The target is the bacterial acyl-coenzyme A thioesterase PaaI-like protein.

Target sequence: MSAVKNLWNSLNSKPGGKWLFTRVISMKAPYFSSIKARFEKLEVGATEITLWDKRSMHNHIGTVHAIAMCNAAELAAGISTDYAVPSDVRWIPKGMTVKYLKPAKGLLKVVGTLPPIESGVAADVPVSVAITDKAGDTVFTAEIIMYCSPKKAKAA

Starting nanobody, numbered sequentially along the chain: EVQLVESGGRLVRTGGSLRLSCAASGFTESIVMMGWFRQAPGKEREVVAAILPRDGIAWHADFVKGRFTISRDNAKNTVYLQMNSLKPEDTAVYYCAAWAWEPEGGILTLFLYWGQGTQVTVSS

All structures and effects here are computed by a structure prediction model, not measured.

Round 1 makes R54A and W59S in the binder's CDR2, and predicted affinity falls sharply. In the starting design, R54 rests on target M27, while W59 lies against target L11, K14 and L20 and hydrogen-bonds to the P15 backbone. The variant has no reliable placement. Serine probably cannot cover the surface an indole does, though losing the arginine may also contribute. The start remains the working design.

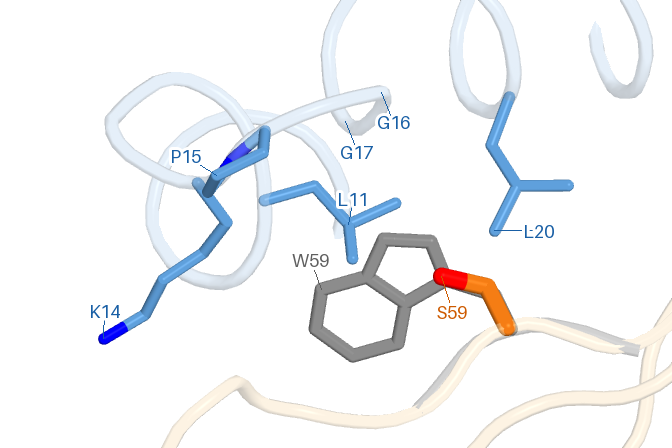
W59S laid onto the earlier pose near target L11, K14, P15 and L20, with the old side chain gray, the new one orange and target residues blue. Each close-up shows one of several predicted models, with close polar atoms joined by dashes; the description keeps to bonds found in a majority of the models.

Round 2 pairs L52I with W59A and comes out far behind in the prediction. Binder L52 had sat against target L20 and R23, but the model now cannot settle on a complex. Isoleucine only moves a branch point, whereas alanine removes the whole ring and its hydrogen-bond donor, making W59A the likelier cause.

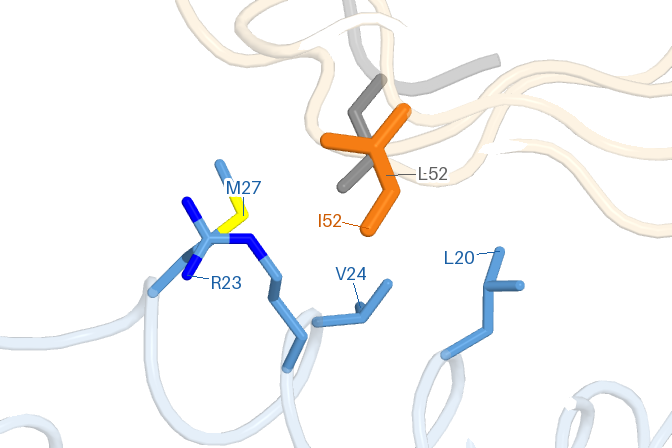
L52I beside target L20, R23, V24 and M27.

Round 3 tries L52K and D55I, leaving a nanobody much less likely to bind, by the model. No dependable pose emerges. Isoleucine cannot keep the salt bridge from binder D55 to target R23, and lysine brings a positive charge to where L52 touched that same arginine. Both edits plausibly make CDR2 a poorer electrostatic match.

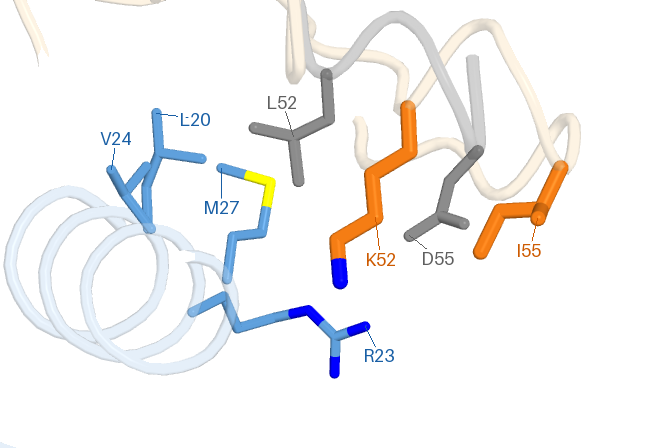
L52K and D55I with target L20, R23, V24 and M27.

With R54K and W59L in round 4, the modelled interface deteriorates badly. K54 only grazes target M27. L59 still meets target K14 and L20 but gives up L11 and the P15 hydrogen bond, and binder I57 slips off target R23. New contacts from binder V32 and M33 do not compensate. Hydrophobicity alone may be insufficient at 59.

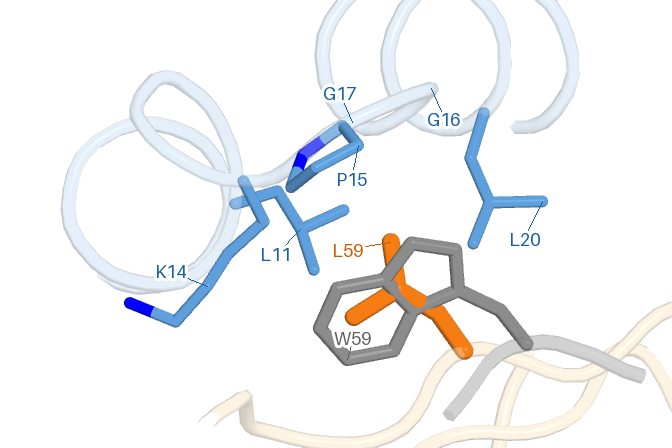
W59L among target L11, K14, P15 and L20.

Round 5 makes T109R and F111L in CDR3, and predicted affinity rises. T109 had no consistent partner, whereas R109 forms a salt bridge with target D82 and a hydrogen bond to the target V89 backbone, despite the like charge of target K151 nearby. Position 111 only brushes target A3 with either side chain, so the arginine's reach is the more plausible explanation. Both edits enter the working design.

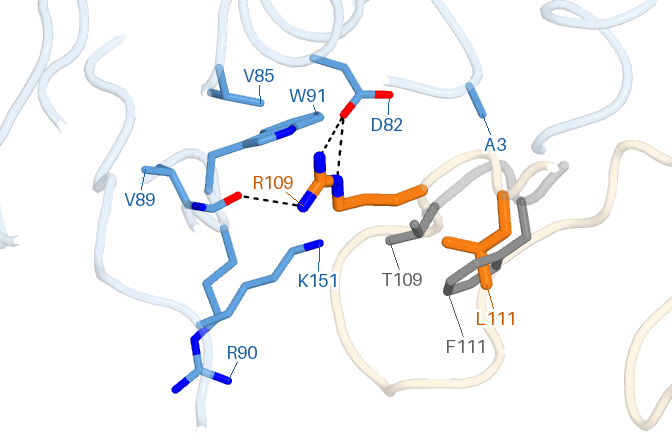
T109R and F111L with target A3, D82, V89 and K151.

W99L and L112F, in round 6, are together predicted to be harmful. Binder W99 had touched target A3 and L7 and hydrogen-bonded to the A3 backbone; leucine keeps only L7. F112 adds target L7 to its position's contacts with A3 and N6, but binder L108 loses a backbone hydrogen bond to target K28. The new ring apparently does not make up for the one removed, and the pair is dropped.

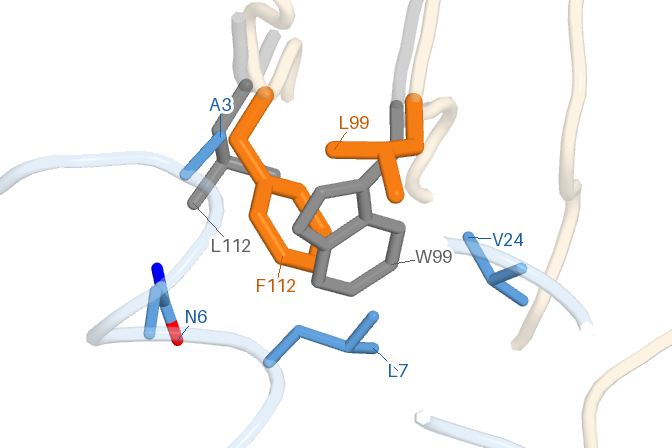
L112F and W99L near target A3, N6, L7 and V24.

Round 7 combines I57Y and W59N, and predicted affinity falls steeply. Binder I57 had leaned on target W19 and R23, and the variant cannot be placed with confidence. A small polar asparagine seems a poor substitute for tryptophan against the target's leucines, although tyrosine's bulk at 57 could add to the loss.

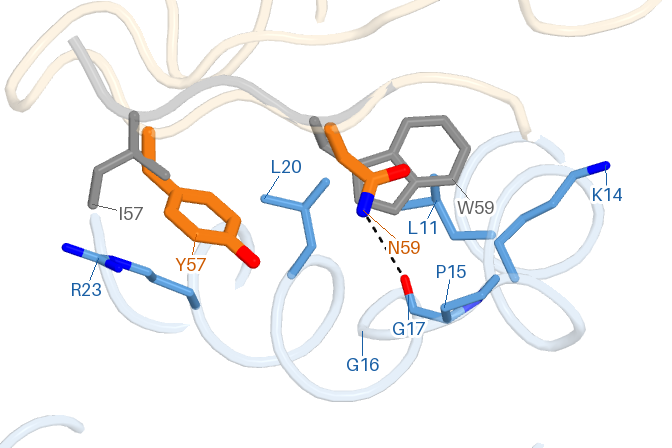
W59N and I57Y with target L11, K14, P15, L20 and R23.

Round 8 brings W59Y and R109L, which come out far behind in the prediction. Y59 holds target K14 and L20 but loses L11 and the P15 hydrogen bond, much as leucine did. L109 forfeits the polar links to target D82 and V89. Even another aromatic does not reproduce the tryptophan's contacts, but the cost cannot be divided between the edits.

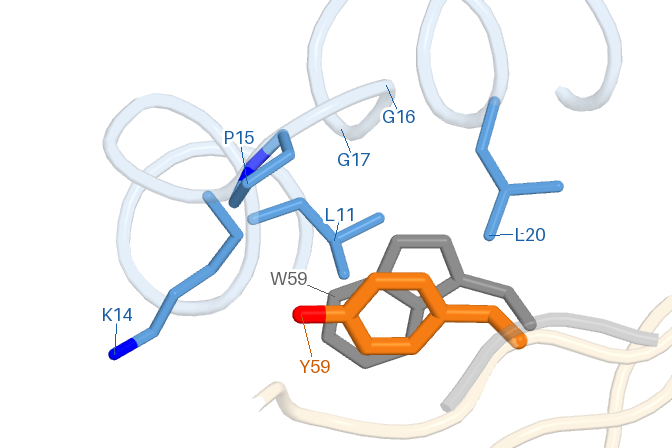
W59Y beside target L11, K14, P15 and L20.

In round 9, with I57V and L112E, the modelled interface improves. E112 stays against target A3 and N6 and adds a hydrogen bond to N6, whose amide may prefer a carboxylate to a hydrocarbon. The shorter V57 keeps target W19 and releases R23. Among other shifts, binder W101 gains a hydrogen bond to the target V24 backbone and binder W59 leaves target L11, so the benefit may be partly indirect. Both edits are carried forward.

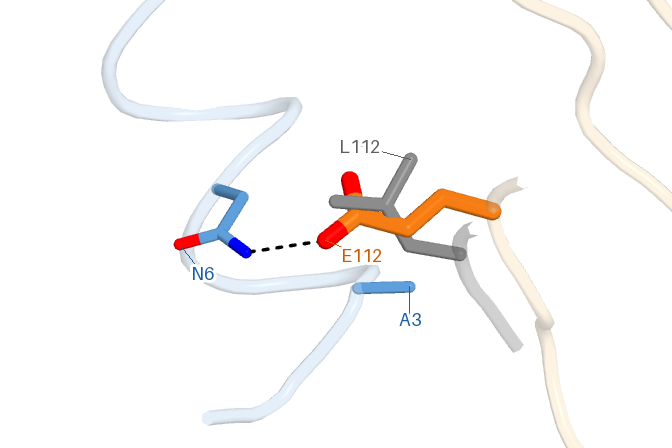
L112E with target A3 and N6.

Round 10 tests R54F and R109L; by the model, the variant is far less likely to bind. It has no trustworthy pose, and the old contacts do not explain why. In the current working design, R54 has no stable target partner, and R109 merely lies near target K151, its salt bridge to D82 no longer evident. Both arginines stay.

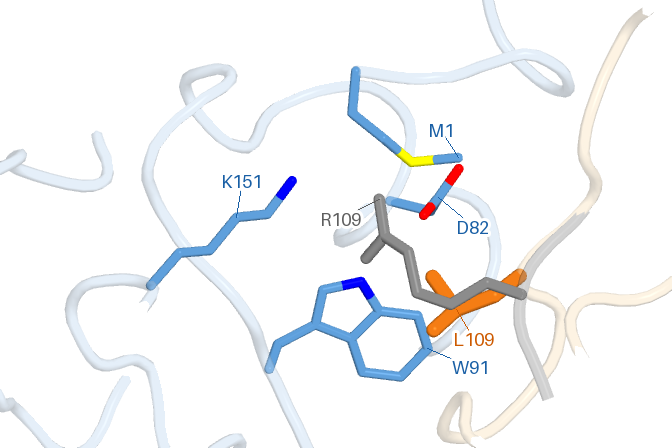
R109L near target M1, D82, W91 and K151.

V57N and R109Y, in round 11, are predicted to be harmless, with no clear gain. N57 lets go of target W19, while Y109 hydrogen-bonds to the target W91 backbone and removes the positive charge near K151. A loss and a gain may cancel, or both may be minor. Arginine is evidently not the only workable residue at 109, but the working design is unchanged.

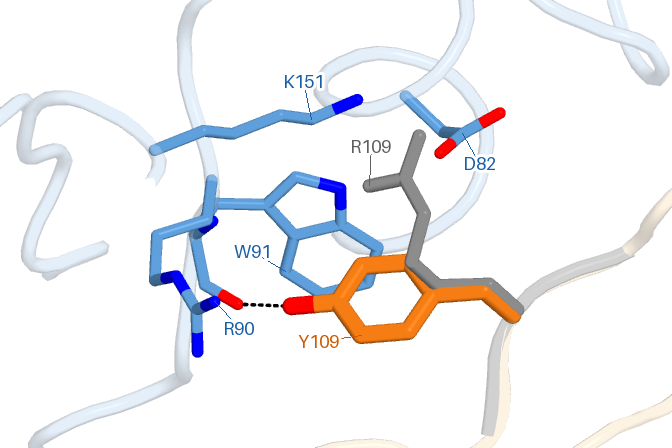
R109Y with target D82, R90, W91 and K151.

Round 12 makes L111F and E112K, and predicted affinity holds about level. Position 111 still only skims target A3. K112 touches target N6 without the hydrogen bond and loses A3, while binder W59 regains target L11. Tolerance of a charge reversal suggests that neither the negative charge nor its hydrogen bond is essential, which tempers the reading of round 9. Neither edit is kept.

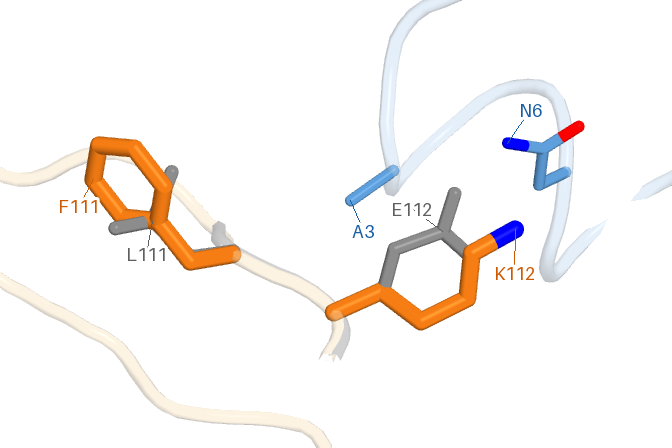
E112K and L111F beside target A3 and N6.

Round 13, L52G with I107Y, comes out roughly even in the prediction. G52 leaves target L20 and hardly reaches R23, and Y107 trades packing against target W91 and I92 for a glancing touch on R90. The nanobody shifts, bringing its M33 onto target W19 and R23 and its V32 onto target V24. This repositioning may offset the lost packing. The working design stays as it is.

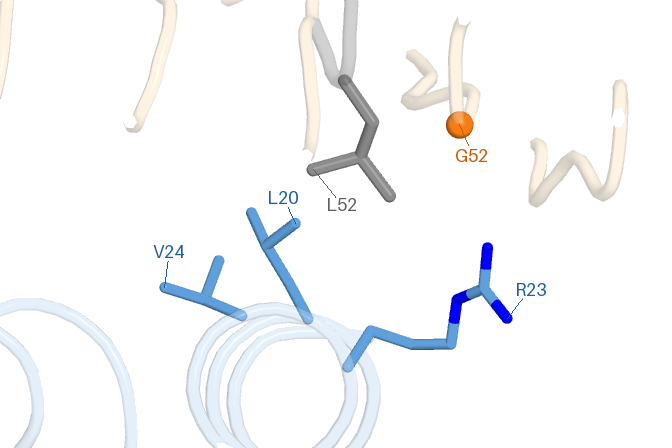
L52G with target L20, R23 and V24.

Round 14 introduces L52F and L111F, and the pair comes out ahead in the prediction. F52 retains target L20 and R23 and extends to V24 and M27, a largely nonpolar helix face that suits a broad ring. Binder A50 now meets target L20, and binder V57 reaches target R23. Since F111 remains at the fringe of target A3 and brought no evident gain in round 12, F52 is the probable source. Both edits join the working design.

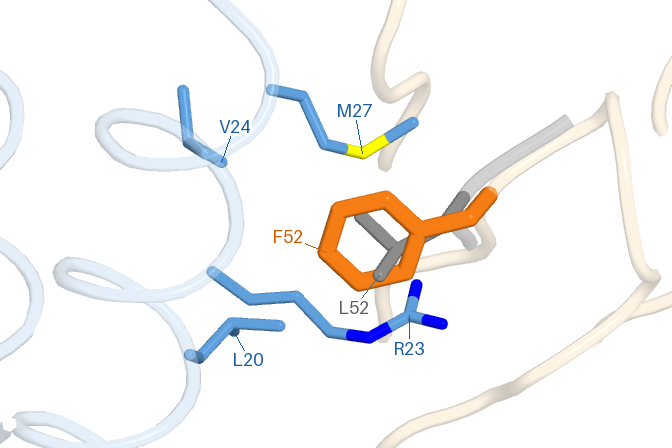
L52F alongside target L20, R23, V24 and M27.

F52N and W101S, in round 15, are predicted to be very harmful. Binder W101 had lain against target I25 and K28 while hydrogen-bonding to the V24 backbone, next to the patch covered by binder F52. With both rings replaced by small polar groups, the model finds no convincing arrangement. Too much of this helix is probably left uncovered, though neither edit is tested alone.

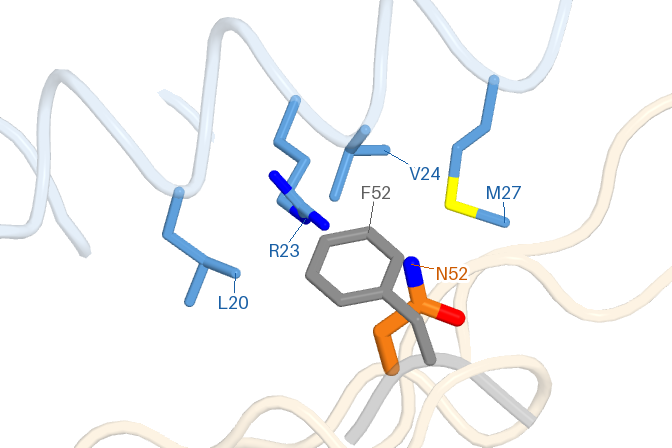
F52N near target L20, R23, V24 and M27.

Round 16 applies D55P and E112M, and the modelled interface deteriorates. P55 loses the salt bridge and scarcely touches target R23, while binder A50 and V57 lose their packing. M112 keeps target A3 and N6 without the hydrogen bond. Given the tolerance at 112 in round 12, proline is the stronger suspect, through lost charge or a constrained loop. The edits are set aside.

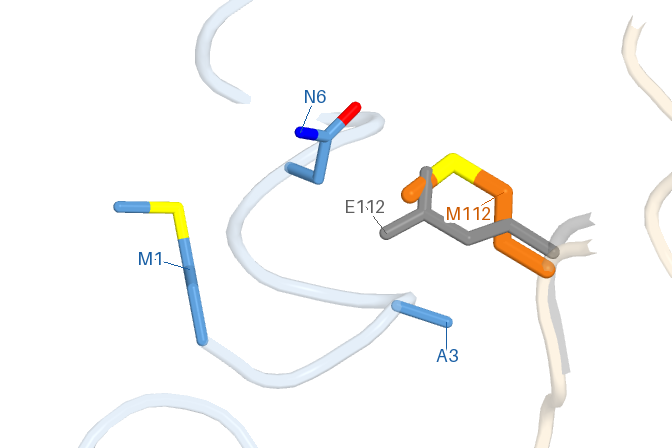
E112M with target M1, A3 and N6.

The best design overall is that of round 14, far ahead of the start in the prediction. It carries L52F, I57V, T109R and L112E, with 111 back to phenylalanine.

Final sequence: EVQLVESGGRLVRTGGSLRLSCAASGFTESIVMMGWFRQAPGKEREVVAAIFPRDGVAWHADFVKGRFTISRDNAKNTVYLQMNSLKPEDTAVYYCAAWAWEPEGGILRLFEYWGQGTQVTVSS

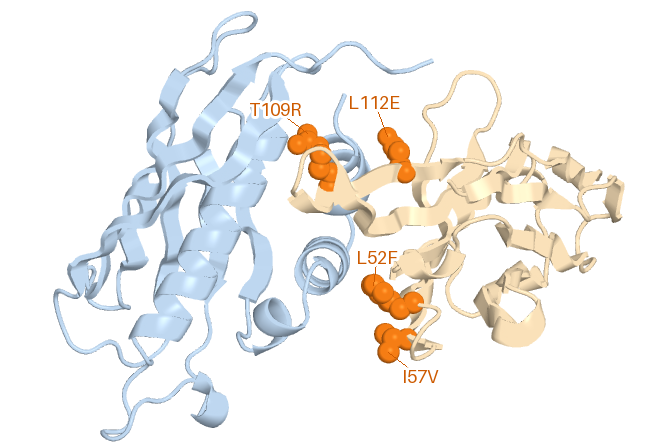
The whole final complex, with the target pale blue, the binder pale orange and side chains that differ from the start as orange spheres.

The predictions favor a binder that covers the target's N-terminal helices with large nonpolar side chains. In CDR2, that means phenylalanine at 52 across target L20, R23, V24 and M27, tryptophan at 59 against target K14 and L20 with a hydrogen bond to the P15 backbone, and aspartate at 55 opposite target R23. In CDR3, the favored design keeps W99 on target L7 and W101 on target I25 and K28. Binder M33, L108 and L110 add packing but are never varied.

There is more freedom at the binder's other edited positions: valine or asparagine at 57, arginine or tyrosine at 109, leucine or phenylalanine at 111, and glutamate or lysine at 112 all appear in comparable designs. Because every round pairs its edits, single-position preferences remain inferences. With that limit, the predictions argue against replacing W59, giving up the acid at 55, shrinking W99 or W101, or turning both 54 and 109 into purely hydrophobic residues.